# Mutating a nanobody against a YlxR family protein

An arginine, long and positively charged, sits on a strand of the target, a YlxR family protein from Actinomycetota. The binder is a nanobody whose starting design has no confidently predicted pose. Every structure and binding outcome here comes from computation, and none from experiment.

Target: MSPERTCIGCRSTRHPDELLRVALIDRSLTIGAKAGGRGAWICPTEQCINSAEKRRALPRALRTEVPREAYEKLREAIISETVFSSDRSFVKR

Starting nanobody: QVQLQESGGGLVQAGGSLRLSCAASGSTVSTNYVTWYRQAPGKQREWVATMYNENVKRYASSVEGRFTLSRDNAKNTVYLQMNSLKPEDTAVYYCNLNQGPDKYWGQGTQVTVSS

The predicted pose of the binder on its target:
């Protein structure tokens, strides 16, 4: 039985391959399916990203500030679908 | 009161195609996530594919390239087009709808692929 993860947007539990992982790795917010750093799981949809943003779920889960640009880049990355095949840093500090 | 009804299963020869339907009532497929699972005899239920919205769809590696999700919002129905079917695709296929934290399941439809 594959371990499930909880989406921080809608709180549903799903197979990890159905979700996008956002993590703080080396002070950078990174999108990818791999382990590492402090991470959170979210459905790859605008609806779940908007819910997570409204409730400030990512800053709480990652224990770091998450600027508005990060949410916009996350929305853009979901549309491209390339986010699911590799790690990608989109916010630098 | 959310109800899901799967249909479109049946017996087909290897290499054939079937289109499964998941018709919903009491909720809408266009604003919720719809997932297909399958369960073969003696095996655990396994994830097949998820439609998050019209533009975002995910598939298990065992079916990618052969199965395609689509939907008809007017009929409140999600479809799973299954091409190039193999005997290992034989299973009861279930659709699932997530409405926030709530999950709703259909009764399943049998797909049998003969060699």
């Amino acid at each position: 039985m594959s371990p499930e993860r909880t989406c921080i947007g809608c709180r549903s539990t799903r197979h990890p391959d159905e979700l996008l992982r956002v993590a703080l790795i080396d002070r950078s917010l990174t999108i990818g399916a791999k382990a590492g750093g402090r991470g959170a799981w979210i459905c790859p949809t605008e609806q779940c990203i908007n819910s997570a943003e409204k409730r400030r779920a990512l800053p709480r889960a990652l224990r770091t500030e998450v600027p508005r640009e990060a949410y916009e880049k996350l929305r853009e990355a979901i549309i491209s679908e390339t986010v699911f095949s590799s790690d990608r840093s989109f916010v630098k500090r | 009161q959310v109800q899901l009804q799967e249909s479109g299963g049946g017996l087909v020869q290897a290499g054939g195609s079937l289109r499964l339907s998941c018709a919903a009532s009491g909720s809408t497929v266009s604003t919720n996530y719809v997932t297909w699972y399958r369960q073969a005899p003696g095996k655990q239920r396994e994830w097949v594919a998820t439609m998050y919205n019209e533009n975002v769809k995910r598939y298990a590696s065992s079916v990618e390239g052969r199965f395609t999700l689509s939907r008809d919002n007017a009929k409140n129905t999600v479809y799973l087009q299954m091409n190039s079917l193999k005997p290992e695709d034989t299973a009861v296929y279930y659709c699932n709808l997530n409405q926030g934290p709530d999950k709703y399941w259909g009764q399943g439809t049998q797909v049998t692929v003969s060699s």

Numbering is sequential along each chain, not by an antibody scheme. All mutations are in the nanobody, and each design builds on and is compared with the baseline, the best design so far.

Design 1. Under Tyr33Lys + Tyr52Trp, predicted affinity moves downward. CDR1 trades a ring for a positive charge, and CDR2 gains a larger ring. Neither version has a reliable pose, so contacts cannot explain the result.

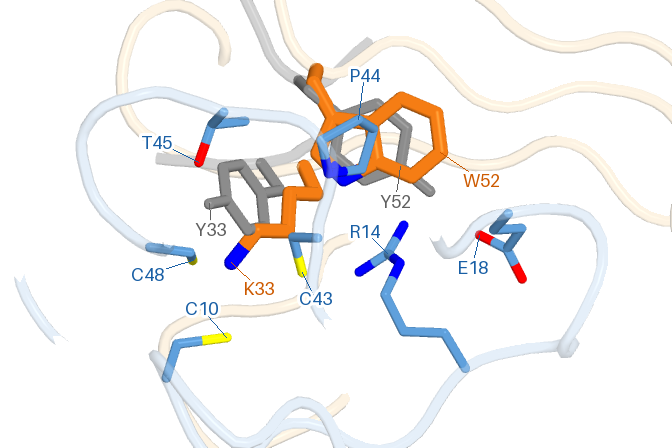
Tyr33Lys + Tyr52Trp with target Arg14, Glu18 and Cys43, showing old side chains in gray, new ones in orange and target residues in blue. The close-ups each come from a single predicted structure, whose polar contacts are dashed; some don't hold up in repeat predictions, and the text doesn't count them.

Design 2. Checked in silico, Tyr33Leu + Asn98Arg looks like a downgrade. An aliphatic side chain in CDR1 and a positive charge in CDR3 leave the placement uncertain.

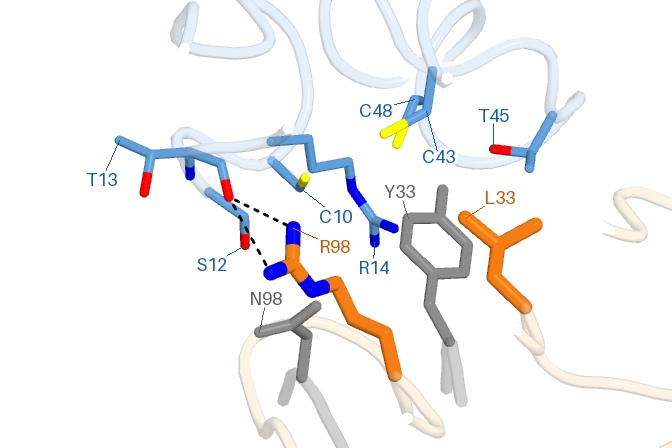
Tyr33Leu + Asn98Arg with target Ser12, Arg14 and Cys43.

Design 3. Thr35Asn + Asn98Glu is a predicted regression from the baseline. This time CDR3 receives a negative charge and CDR1 an amide, again without a dependable pose.

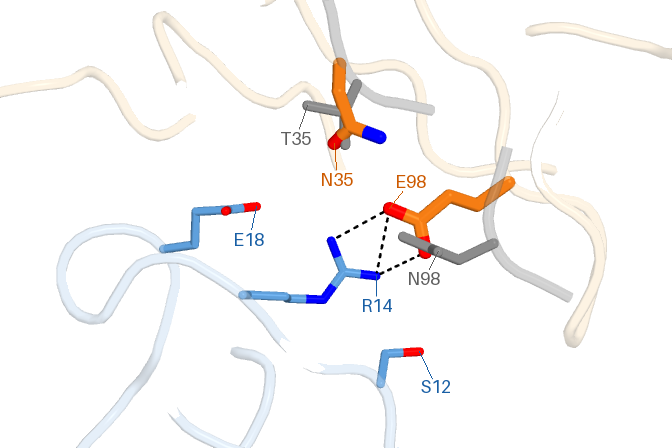
Thr35Asn + Asn98Glu with target Ser12, Arg14 and Glu18.

Design 4. Under Thr31Ser + Arg58Tyr + Asn98Arg, interaction with the target is expected to be disfavored. Removing a methyl from CDR1 and moving a positive charge from CDR2 to CDR3 yields no interface to interpret.

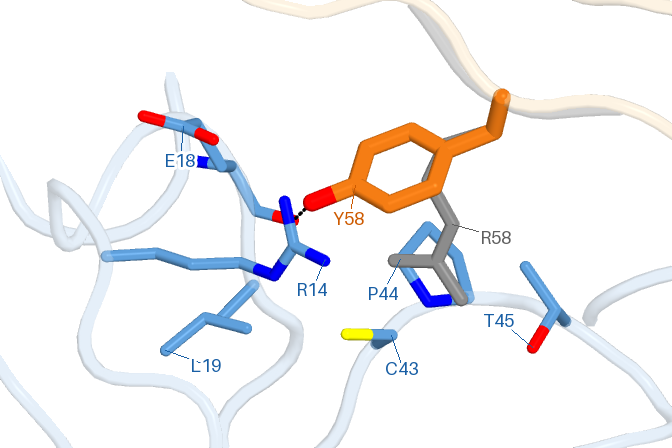
Arg58Tyr with target Glu18, Leu19 and Pro44, the old binder laid onto the new pose.

Design 5. The binder bearing Tyr33Arg + Asn55Asp + Arg58Gly underperforms the baseline in the prediction. CDR1 becomes more positive and CDR2 more negative, and the pose stays unresolved.

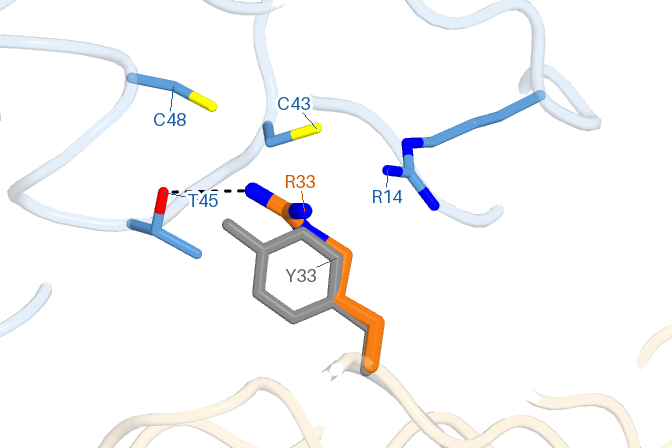
Tyr33Arg with target Arg14, Cys43 and Thr45, the old binder laid onto the new pose.

Design 6. The computed verdict on Tyr52His + Arg58Met is reduced binding. CDR2 takes a smaller, polar ring and loses a charge, with no trustworthy contacts to supply a reason. The starting design remains the baseline.

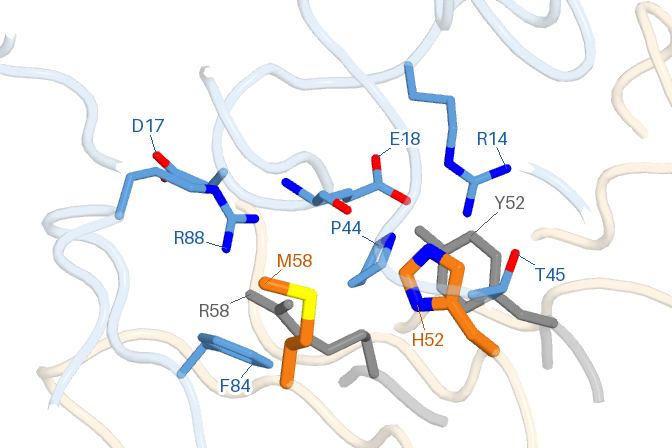
Tyr52His + Arg58Met with target Asp17, Glu18 and Pro44.

Design 7. Under Tyr33Phe + Tyr52Phe + Asn55Ser, predicted affinity moves sharply upward. A confident pose appears, with Phe33 against target Cys43, Thr45 and Cys48. Phe52 nestles among target Arg14, Glu18, Cys43, Pro44 and Thr45, while Ser55 makes no lasting contact. Shedding the tyrosine hydroxyls may let the rings sit without burying polar groups, though no mutation is tested alone. All three enter the baseline.

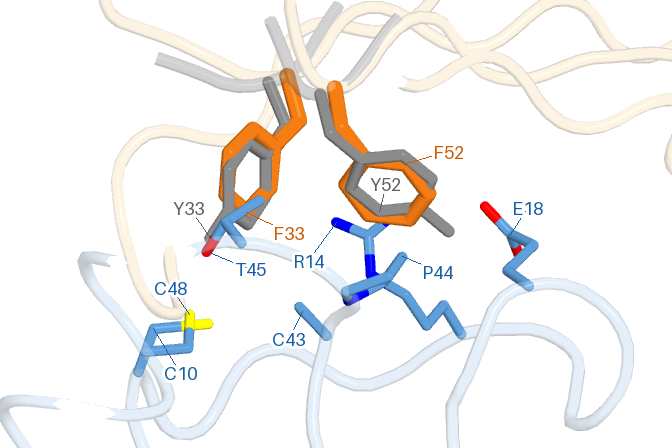
Tyr33Phe + Tyr52Phe with target Arg14, Cys43, Pro44 and Thr45.

Design 8. Checked in silico, Val56Leu + Asp102Thr + Lys103Asp looks like a major downgrade. In the baseline, Val56 in CDR2 rests on target Pro44 and Ile78, and Asp102 has no steady partner. Lys103 in CDR3 forms a salt bridge with target Glu4 and hydrogen-bonds to Thr13. The variant has no reliable pose, plausibly because an aspartate there would repel Glu4.

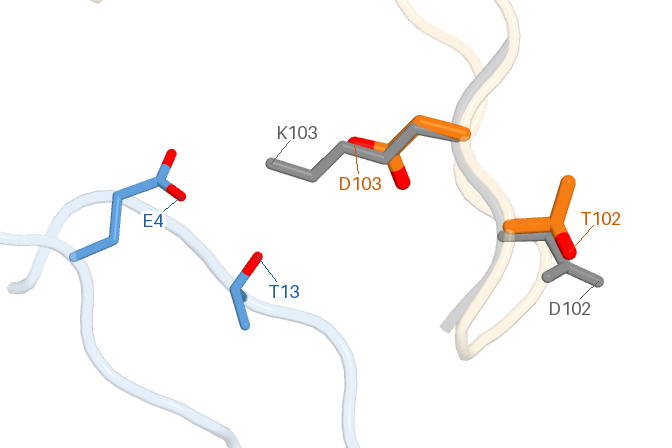
Asp102Thr + Lys103Asp with target Glu4 and Thr13, the variant laid onto the earlier pose.

Design 9. Phe33Tyr + Val56Tyr + Arg58Tyr is a large predicted regression. All three positions touch the target in the baseline, where Arg58 hydrogen-bonds to the backbone of target Asp17 and leans on Phe84. With tyrosines in place, the pose becomes uncertain. Crowding at 56 or the loss of arginine's flexible hydrogen-bond donor could contribute.

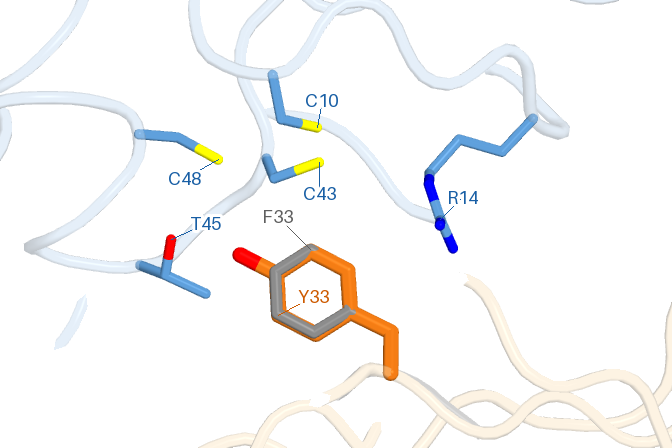
Phe33Tyr with target Arg14, Cys43 and Cys48, the variant laid onto the earlier pose.

Design 10. Under Phe52Thr + Val56Asn + Gly100Arg, interaction is expected to be disfavored. Thr52 keeps only target Pro44 and Thr45 from the ring's partners, and Asn56 merely grazes the surface that valine covered. Arg100 in CDR3 adds a hydrogen bond to target Ser12, but the pose shifts and framework Trp47 leaves target His15 and Glu18. The lost packing seems to outweigh the new contacts.

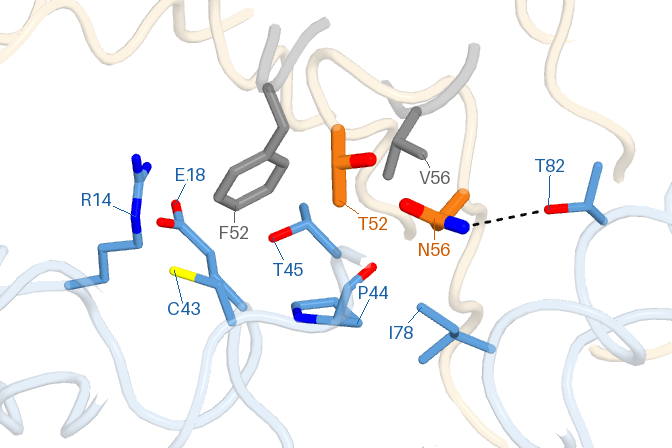
Phe52Thr + Val56Asn with target Arg14, Pro44 and Ile78.

Design 11. The binder bearing Asn98Lys + Gln99Lys outperforms the baseline in the prediction. Asn98 hydrogen-bonded to target Arg14, whereas Lys98 lies along Ser12, Thr13 and Arg14, and Lys99 finds no steady partner. Elsewhere, Arg58 gains packing on target Glu18 and Lys103 loses its bond to the Thr13 backbone. The broader contact may offset having a positive charge beside Arg14. Both lysines are carried forward.

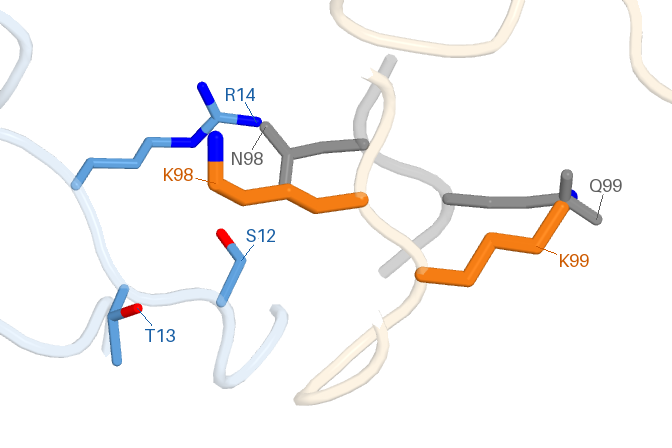
Asn98Lys + Gln99Lys with target Ser12, Thr13 and Arg14.

Design 12. The computed verdict on Phe52Thr + Pro101Lys is reduced binding. Thr52 reaches only target Thr45, and Lys101 gives up proline's faint touch on target Arg11. The pose shifts, and binder Thr35 swaps its hydrogen bond from target Arg14 to Glu18. As in design 10, threonine appears too small to replace the ring.

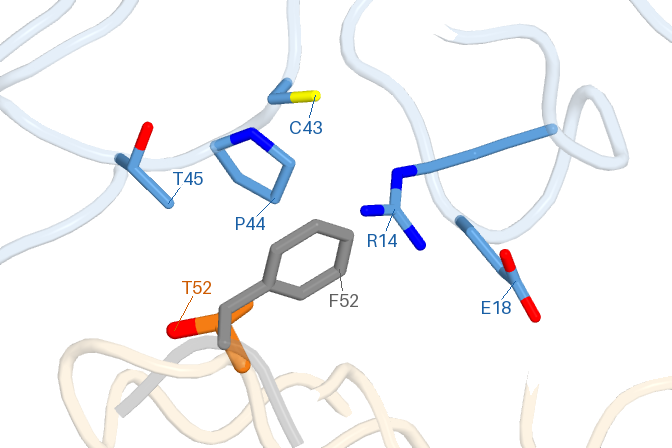
Phe52Thr with target Arg14, Glu18, Pro44 and Thr45.

Design 13. Under Phe33Pro + Val34Met, predicted affinity moves upward. Phe33 lay against target Arg14, Cys43, Thr45 and Cys48, yet Pro33 only brushes Arg14. Position 34 has no steady target contact before or after. The contacts do not explain the gain, although proline's rigidity or methionine's packing within the nanobody might help shape CDR1. Both join the baseline.

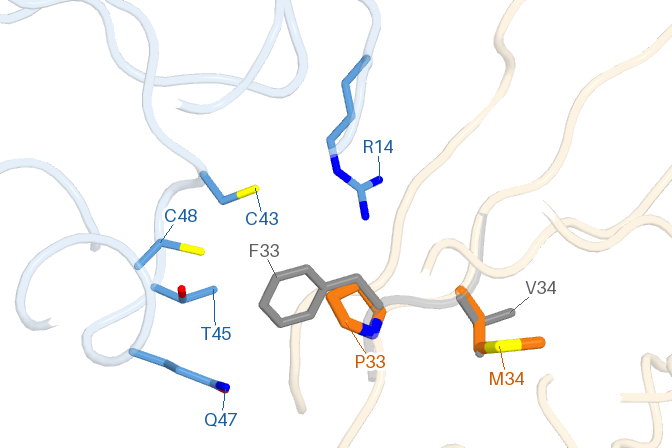
Phe33Pro + Val34Met with target Arg14, Cys43 and Cys48.

Design 14. Checked in silico, Pro33Tyr + Phe52Tyr + Lys98His looks like a severe downgrade. Tyr33 restores the ring contacts and hydrogen-bonds to target Thr45, while Tyr52 keeps its packing and bonds to the target's Glu18 backbone. His98 loses touch with target Thr13, and Arg58 stops packing on Glu18. The new hydrogen bonds may not repay the cost of taking hydroxyls out of water.

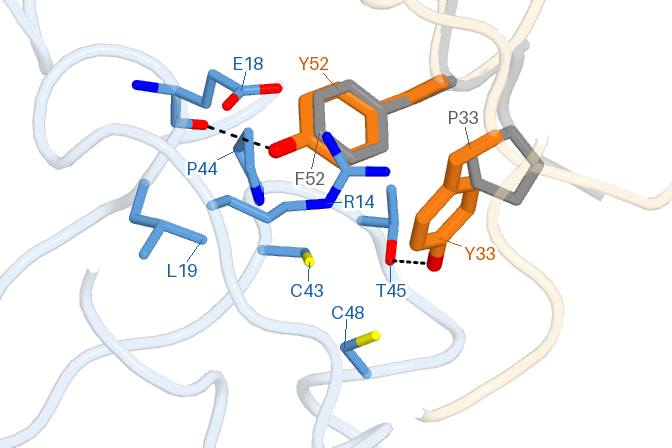
Pro33Tyr + Phe52Tyr with target Arg14, Glu18 and Thr45.

Design 15. Phe52Trp + Gly100Gln is a steep predicted regression. Trp52 keeps phenylalanine's partners and bonds to the target's Glu18 backbone, and Gln100 bonds to the target's Arg11 backbone, which glycine hardly approached. However, Lys98 lifts off target Ser12 and Thr13, and Lys103 loses its salt bridge with Glu4. The added bulk at either position may disturb how CDR3 sits.

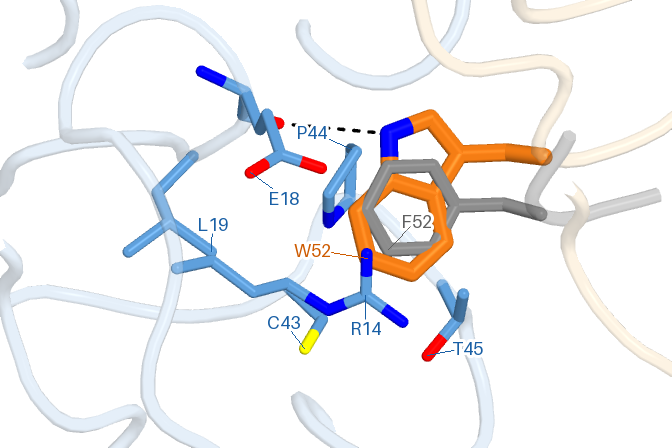
Phe52Trp with target Arg14, Glu18 and Pro44.

Design 16. Under Arg58Tyr + Pro101Ser, interaction is expected to be strongly disfavored. In the baseline, Arg58 bonds to the backbone of target Asp17 and Glu18 and lies against Glu18 and Pro44, while Pro101 just skims target Cys10 and Arg11. The variant has no dependable pose. Tyrosine probably cannot reproduce arginine's bonds, though a loosened CDR3 could also contribute.

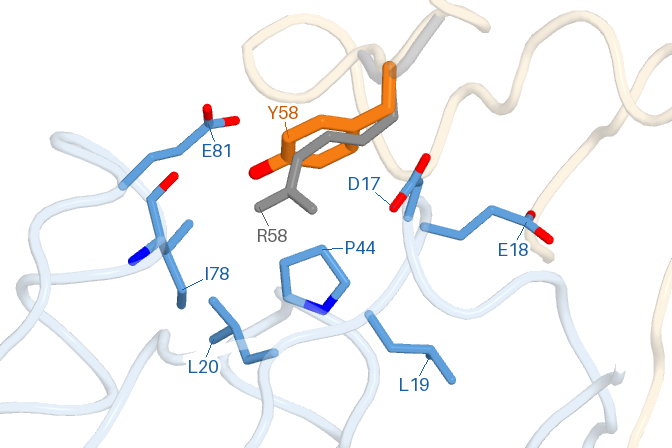
Arg58Tyr with target Asp17, Glu18 and Pro44, the variant laid onto the earlier pose.

The best overall is design 13, which carries Tyr33Pro + Val34Met + Tyr52Phe + Asn55Ser + Asn98Lys + Gln99Lys. It has a confidently modelled interface and is predicted to bind far better than the start.

Final nanobody: QVQLQESGGGLVQAGGSLRLSCAASGSTVSTNPMTWYRQAPGKQREWVATMFNESVKRYASSVEGRFTLSRDNAKNTVYLQMNSLKPEDTAVYYCNLKKGPDKYWGQGTQVTVSS

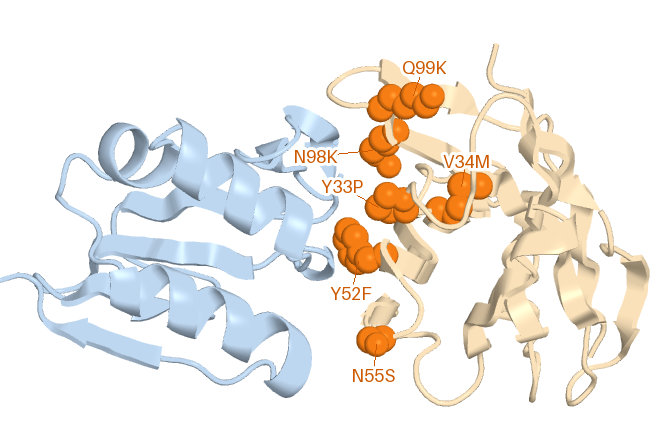
The whole final complex, with the target pale blue, the binder pale orange and side chains that differ from the start as orange spheres.

For this target, the predictions favor a nonpolar ring, phenylalanine, at binder position 52, set among target Arg14, Glu18, Cys43, Pro44 and Thr45. Beside it, they favor a compact valine at 56 on target Pro44 and an arginine at 58 bonding to the target's Asp17 and Glu18 backbone. In CDR3, they favor lysines at 98, along target Ser12 to Arg14, and at 103, paired with Glu4. Binder Thr35 and Thr50 supply small hydroxyl side chains that bond to target Arg14 and Glu18 respectively. From the framework, Trp47 covers target His15, Asp17 and Glu18, and Gln44 bonds to the Met1 backbone. Position 33 needs no ring, at least when proline is paired with Met34.

The predictions argue against shrinking position 52 or giving it a larger or more polar ring, replacing Arg58 with tyrosine, and making 103 acidic. Extra hydrogen bonds alone do not make a design better here. Since mutations always come in groups, these preferences are inferred from combinations.